# A minibinder for the strand edge of copper resistance protein K

The binder covers an exposed strand edge and a neighbouring hydrophobic patch, bordered by charged residues, on copper resistance protein K from Cupriavidus metallidurans. One strand of the 92-residue minibinder pairs with that edge, while its helices lie across the patch.

Target sequence: VDMSNVVKTYDLQDGSKVHVFKDGKMGMENKFGKSMNMPEGKVMETRDGTKIIMKGNEIFRLDEALRKGHSEGG

Starting binder: SPPPSIITLTERELRAVLRRLYRRSPEVRRRYGSFANEVLANPDAPLSDEQIAMIITILTDYMSPREIQREIEEEREERKRKEKKKKKKKKQ

Backbone model:
């Protein structure tokens, strides 16, 4: 995986990772670093307590704290 | 133009978008009415993984990503207004 084009990485509960690239493409790695196909329509849980689902060419990310921007204090 | 690749929202926002679709679509009401009523009746209950997946399937079948994002932004605007009102009342 070419990390220079990664804009976001999600660490999943099972040790796998989902990378989002600058062009909007996505890639998945298992915990051993081997590339995997992204499952369509399956909920995946991140270590941060969010959930992500790939449907079509979109990722839906469920993040309860996103709207507040907890680090901003706002 | 290409659709957005990432749509981020809370469970409350997910319910809000489903509610709007439910209200305007007789087909969604007919096909998914029992499911929608269950999910929308308990707005603060955590959604199960299966419920989340079903809601997203329904939304993407009937709405564009752009429409979904617009409704999320509208919900955030409403929440912001309510929070400002609460802060004002607390100070006074």
């Amino acid at each position: 995986v070419d990390m220079s084009n990664v804009v976001k990485t999600y660490d999943l509960q099972d040790g796998s990772k989902v990378h989002v690239f600058k062009d909007g493409k996505m890639g998945m790695e298992n915990k051993f670093g081997k590339s995997m196909n992204m499952p369509e329509g399956k909920v995946m849980e991140t270590r941060d307590g969010t959930k992500i689902i790939m449907k079509g060419n979109e990722i839906f990310r469920l993040d309860e704290a996103l709207r507040k921007g907890h680090s901003e204090g706002g | 133009s290409p659709p957005p690749s990432i749509i981020t929202l809370t469970e409350r926002e997910l319910r809000a978008v489903l509610r709007r679709l439910y209200r305007r679509s007789p087909e969604v009401r007919r096909r998914y009415g029992s499911f929608a009523n269950e999910v929308l009746a308990n707005p603060d209950a955590p959604l199960s993984d299966e419920q989340i997946a079903m809601i997203i399937t329904i939304l993407t079948d009937y709405m564009s990503p752009r429409e979904i994002q617009r409704e999320i932004e509208e919900e955030r605007e409403e929440r912001k207004r309510k929070e400002k009102k609460k802060k004002k009342k607390k100070k006074q």

All structures and effects described here are model predictions, and none has been tested in the laboratory. Every swap is in the binder, and each mutant is built from and compared with the best design so far.

## 1. Positions 6 and 76

Swapping isoleucine 6 to tyrosine and arginine 76 to aspartate likely makes a looser binder, by prediction. Binder residue 6 leaves target Val20 for Ile59 and Arg61, and binder Ser5 loses its backbone hydrogen bond to target Ile59. The bulky ring may disturb strand pairing, outweighing new salt bridges from binder Asp76 and Glu13 to target Arg67. Both swaps are dropped.

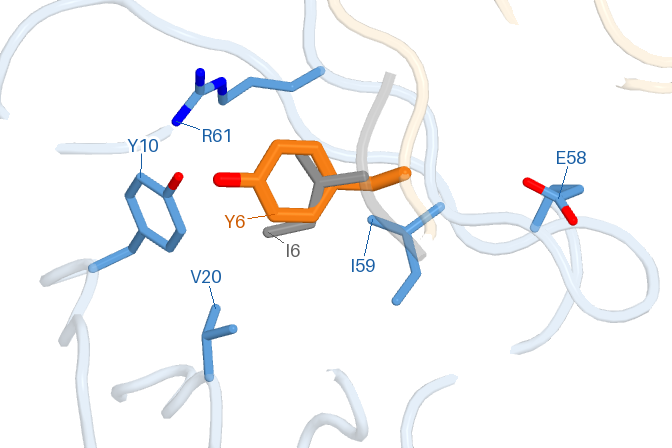
Isoleucine 6 to tyrosine near target Val20, Ile59 and Arg61, with the old side chain gray, the new one orange and target residues blue. Throughout, dashed lines are the polar contacts of just the one model drawn; the description keeps to bonds found in a majority of the models.

## 2. Positions 5, 10, 12 and 78

Together, serine 5 to proline, threonine 10 to serine, arginine 12 to glutamate and glutamate 78 to lysine leave predicted binding about unchanged. The binder shifts, with its Pro5 against target Gly24, Asn57 and Glu58 and its Glu12 hydrogen-bonded to the backbone of target Lys68. Lost hydrogen bonds to target Arg61 and Glu64 may cancel these gains. Nothing is kept.

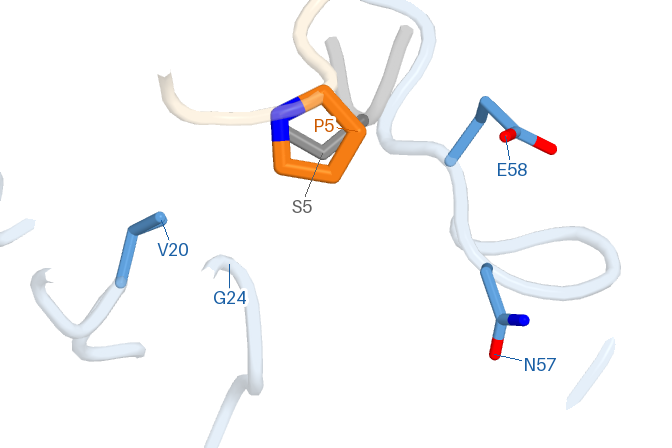
Serine 5 to proline beside target Gly24, Asn57 and Glu58.

## 3. Positions 4, 5, 56 and 68

The mutant with proline 4 to tryptophan, serine 5 to leucine, isoleucine 56 to threonine and isoleucine 68 to tyrosine is judged roughly equivalent in modelled binding. Binder Trp4 spreads over target Lys25, Met54, Asn57 and Ile59, binder Tyr68 hydrogen-bonds to target Glu58, and binder residue 56 keeps its partners. The added contact brings no evident benefit, so the starting design stays.

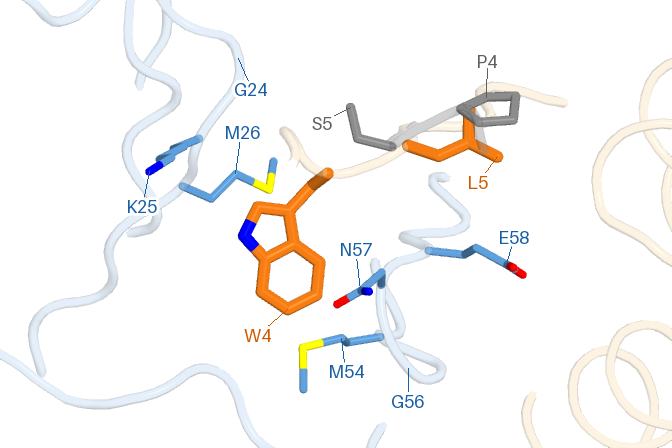
Proline 4 to tryptophan and serine 5 to leucine near target Lys25, Met54 and Asn57, with the old binder overlaid on the new pose.

## 4. Positions 53 and 57

It seems that alanine 53 to isoleucine with threonine 57 to tyrosine matters little to predicted binding. Both larger side chains reach target Gly41, whose backbone hydrogen-bonds to the tyrosine. Hydrogen bonds to target Arg61 and Glu64 disappear, suggesting an even trade. Neither swap is retained.

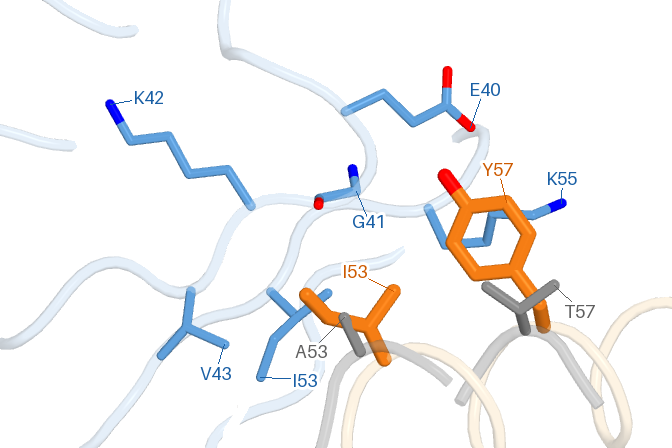
Alanine 53 to isoleucine and threonine 57 to tyrosine near target Gly41, Val43 and Lys55.

## 5. Positions 5 and 8

With serine 5 to glycine and threonine 8 to glutamate, the modelled association seems to improve. Binder Gly5 preserves the backbone bond to target Ile59, while binder Glu8 replaces a hydrogen bond to target Arg61 with a salt bridge. Charge pairing is a plausible reason, though glycine's flexibility may also contribute. Both swaps are carried forward.

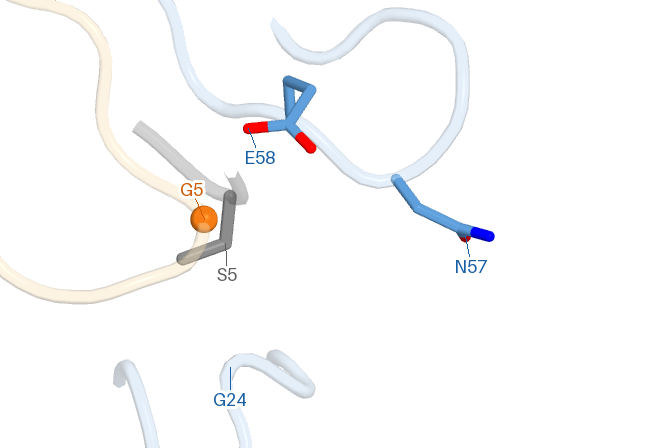
Serine 5 to glycine beside target Gly24, Asn57 and Glu58.

## 6. Positions 5 and 10

Glycine 5 to serine with threonine 10 to serine probably makes a looser binder, though the prediction is uncertain. Binder Ser5 adds hydrogen bonds to target Asn57 and Glu58. In the loop after the binder's strand, however, residue 10 loses a methyl group and its packing against target Glu64, Leu66 and Arg67, which may cost more. The pair is dropped.

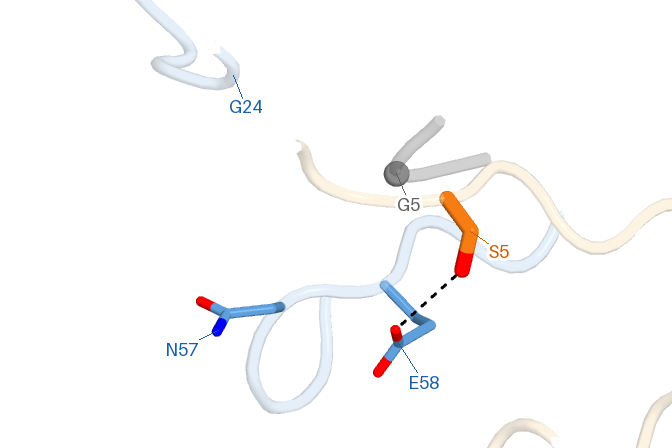
Glycine 5 to serine beside target Gly24, Asn57 and Glu58.

## 7. Positions 7, 9, 49 and 79

Combining isoleucine 7 to methionine, leucine 9 to serine, aspartate 49 to tryptophan and arginine 79 to tryptophan greatly weakens predicted binding. The mutant cannot be placed reliably, so its contacts are unknown. Beforehand, binder Ile7 and Leu9 pair with the target strand, and binder Asp49 forms a salt bridge with target Lys51. Disturbing any of these could be responsible, and all four swaps are discarded.

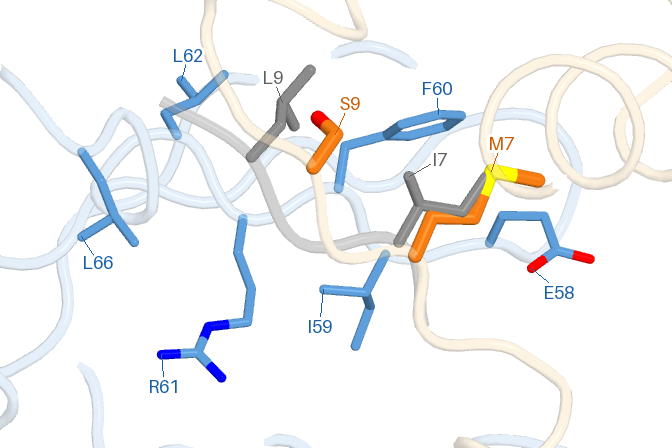
Isoleucine 7 to methionine and leucine 9 to serine, with target Phe60, Arg61 and Leu62.

## 8. Positions 3, 7, 10 and 56

The mutant carrying proline 3 to methionine, isoleucine 7 to asparagine, threonine 10 to tryptophan and isoleucine 56 to valine is judged far worse in computed binding. No dependable complex emerges. In the best design so far, binder Ile7 and Ile56 both rest on target Phe60, so polar or smaller replacements may leave that ring poorly covered. No swap is isolated or kept.

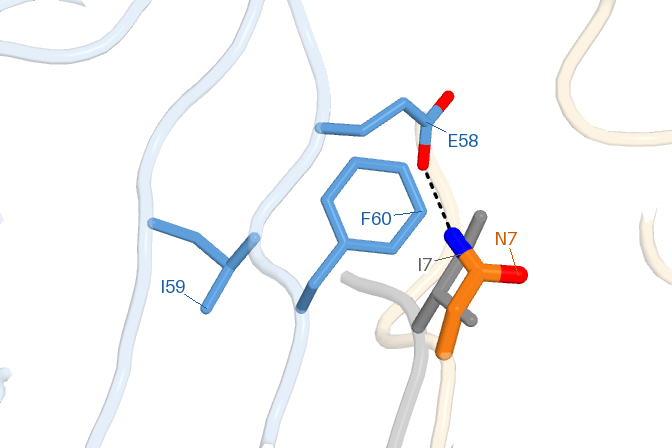
Isoleucine 7 to asparagine, with target Glu58, Ile59 and Phe60.

## 9. Positions 6 and 8

Isoleucine 6 to threonine with glutamate 8 to glycine appears inconsequential for predicted binding. Binder residue 6 trades target Lys8, Tyr10 and Val20 for Ile59, and the salt bridge to target Arg61 vanishes. A new bridge from binder Glu11 to target Arg67 may compensate. The best design so far stands.

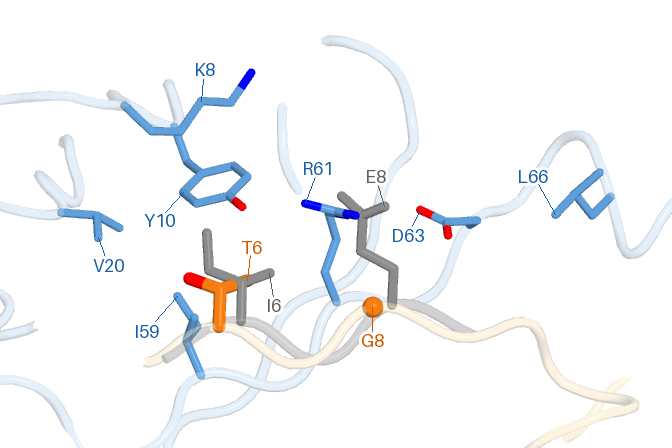
Isoleucine 6 to threonine and glutamate 8 to glycine near target Val20, Ile59 and Arg61.

## 10. Positions 7, 12, 57 and 79

With isoleucine 7 to glutamate, arginine 12 to aspartate, threonine 57 to tryptophan and arginine 79 to tryptophan, the modelled association deteriorates sharply. The binder finds no trustworthy placement. Of the replaced residues, only Ile7 makes substantial contact, so putting a charge against target Phe60 and Glu58 is the likeliest cause. The mutant is set aside.

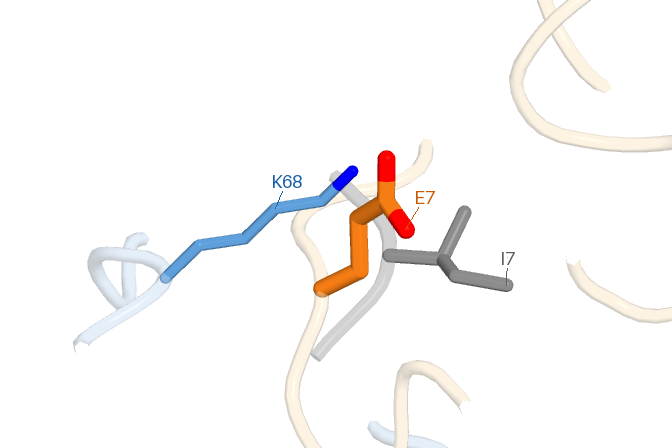
Isoleucine 7 to glutamate with target Lys68, the old binder overlaid on the new pose.

## 11. Positions 6 and 54

Isoleucine 6 to valine with methionine 54 to leucine is expected to make a tighter binder. Binder Val6 keeps target Val20 and exchanges target Lys8 and Tyr10 for Ile59, while binder Pro3 and Pro4 settle against target Lys8 and Gly24. The smaller branched side chain may seat the strand better. Binder residue 54 makes no lasting target contact either way, but could act through its helix. Both swaps are kept.

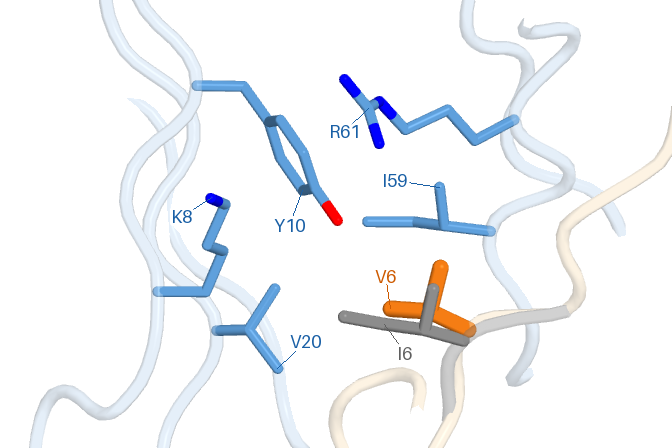
Isoleucine 6 to valine among target Lys8, Tyr10, Val20 and Ile59.

## 12. Positions 9, 11, 34 and 80

Together, leucine 9 to methionine, glutamate 11 to serine, serine 34 to arginine and lysine 80 to arginine strengthen predicted binding. Binder Met9 reaches target Phe60 as well as Leu62. At the start of the binder's first helix, Ser11 offers target Glu64 a side-chain hydrogen bond in place of a like charge. Either change could explain the gain, whereas neither arginine steadily touches the target. All four are carried forward.

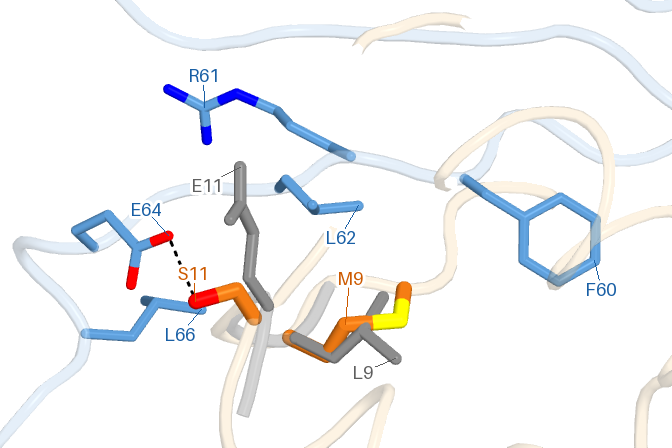
Leucine 9 to methionine and glutamate 11 to serine near target Phe60, Leu62 and Glu64.

## 13. Positions 3, 8, 10 and 11

The mutant with proline 3 to glycine, glutamate 8 to threonine, threonine 10 to serine and serine 11 to glutamate is judged much worse in predicted binding. Binder residue 3 leaves target Lys8, and the salt bridge to target Arg61 goes. Binder residue 11 bridges to target Arg67 but exchanges its hydrogen bonds to target Glu64 for likely repulsion. The losses plausibly add up, and nothing is kept.

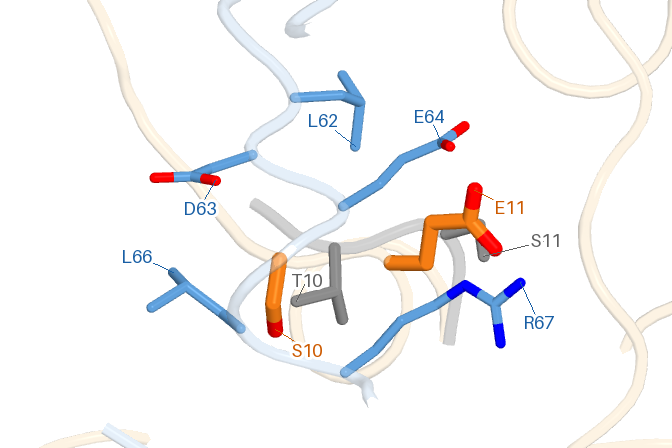
Threonine 10 to serine and serine 11 to glutamate near target Glu64, Leu66 and Arg67.

## 14. Positions 5 and 10

Glycine 5 to serine with threonine 10 to serine, placed in the updated design, seems strongly unfavorable to computed binding. Binder Ser5 keeps the backbone bond to target Ile59, but binder Pro3, Pro4 and Val6 lose target Lys8, Gly24 and Val20, respectively. Binder residue 10 trades target Glu64 for Arg67. Either end of the strand may be less well seated, and both swaps are dropped.

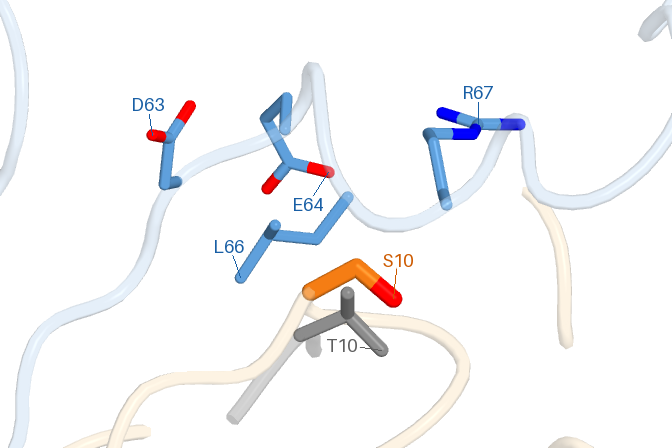
Threonine 10 to serine near target Glu64, Leu66 and Arg67.

## 15. Positions 6, 8, 11 and 34

With valine 6 to isoleucine, glutamate 8 to threonine, serine 11 to glutamate and arginine 34 to serine, the predicted association worsens greatly. These reversions remove the salt bridge to target Arg61 and put a negative charge back beside target Glu64. Binder Ile6 returns to target Lys8 and Tyr10, while binder Pro3 and Pro4 lose target Lys8 and Gly24. Several effects probably combine, and none of the swaps is retained.

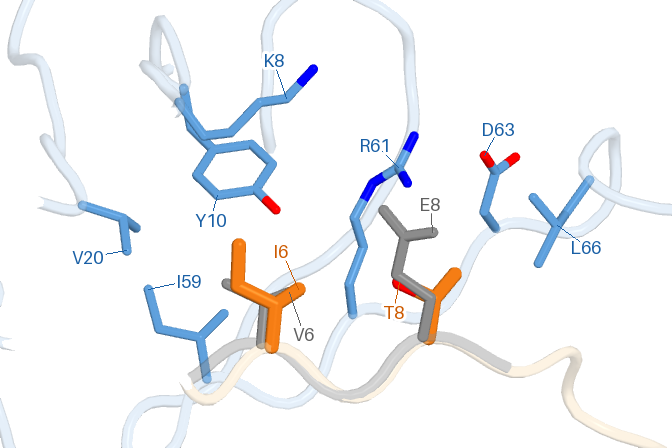
Valine 6 to isoleucine and glutamate 8 to threonine near target Tyr10, Val20 and Arg61.

## The resulting design

Mutant 12, which includes the swaps from mutants 5 and 11, is the best overall. It has a confidently modelled interface and is predicted to bind far better than the start.

Final binder: SPPPGVIEMTSRELRAVLRRLYRRSPEVRRRYGRFANEVLANPDAPLSDEQIALIITILTDYMSPREIQREIEEEREERRRKEKKKKKKKKQ

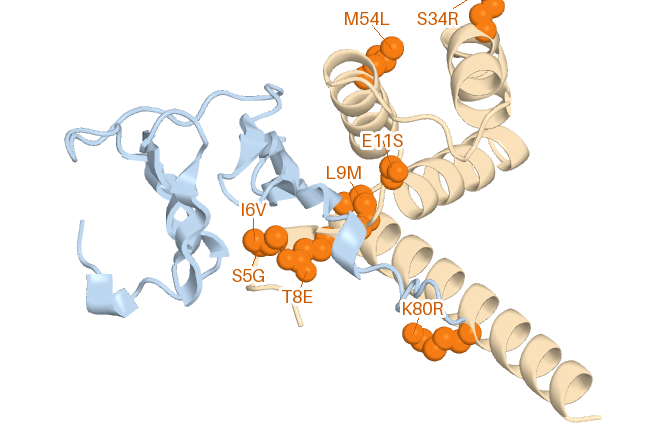
The final complex, with the target pale blue, the binder pale orange and side chains that differ from the start as orange spheres.

## What this target wants

The predictions favor a binder whose residues 5, 7 and 9 pair through the backbone with target Ile59, Arg61 and Asp63. They also favor hydrophobic cover for target Phe60 and Leu62, supplied by binder Ile7 and Met9 and by helical Leu14, Ile52, Ile56 and Ile68.

Around that core, the preferred binder has glycine at 5, a compact branched residue at 6, threonine at 10 and a small, neutral hydrogen-bond donor at 11, facing target Glu64. Binder Glu8 and Asp49 complement target Arg61 and Lys51, although the first bridge appears dispensable in one mutant.

The predictions discourage replacing binder Ile7, placing a bulky ring at 6 or an acid at 11, and putting serine at both 5 and 10. Enlarging peripheral side chains shows no clear benefit. Because every mutant combines swaps, each single-position preference remains an inference.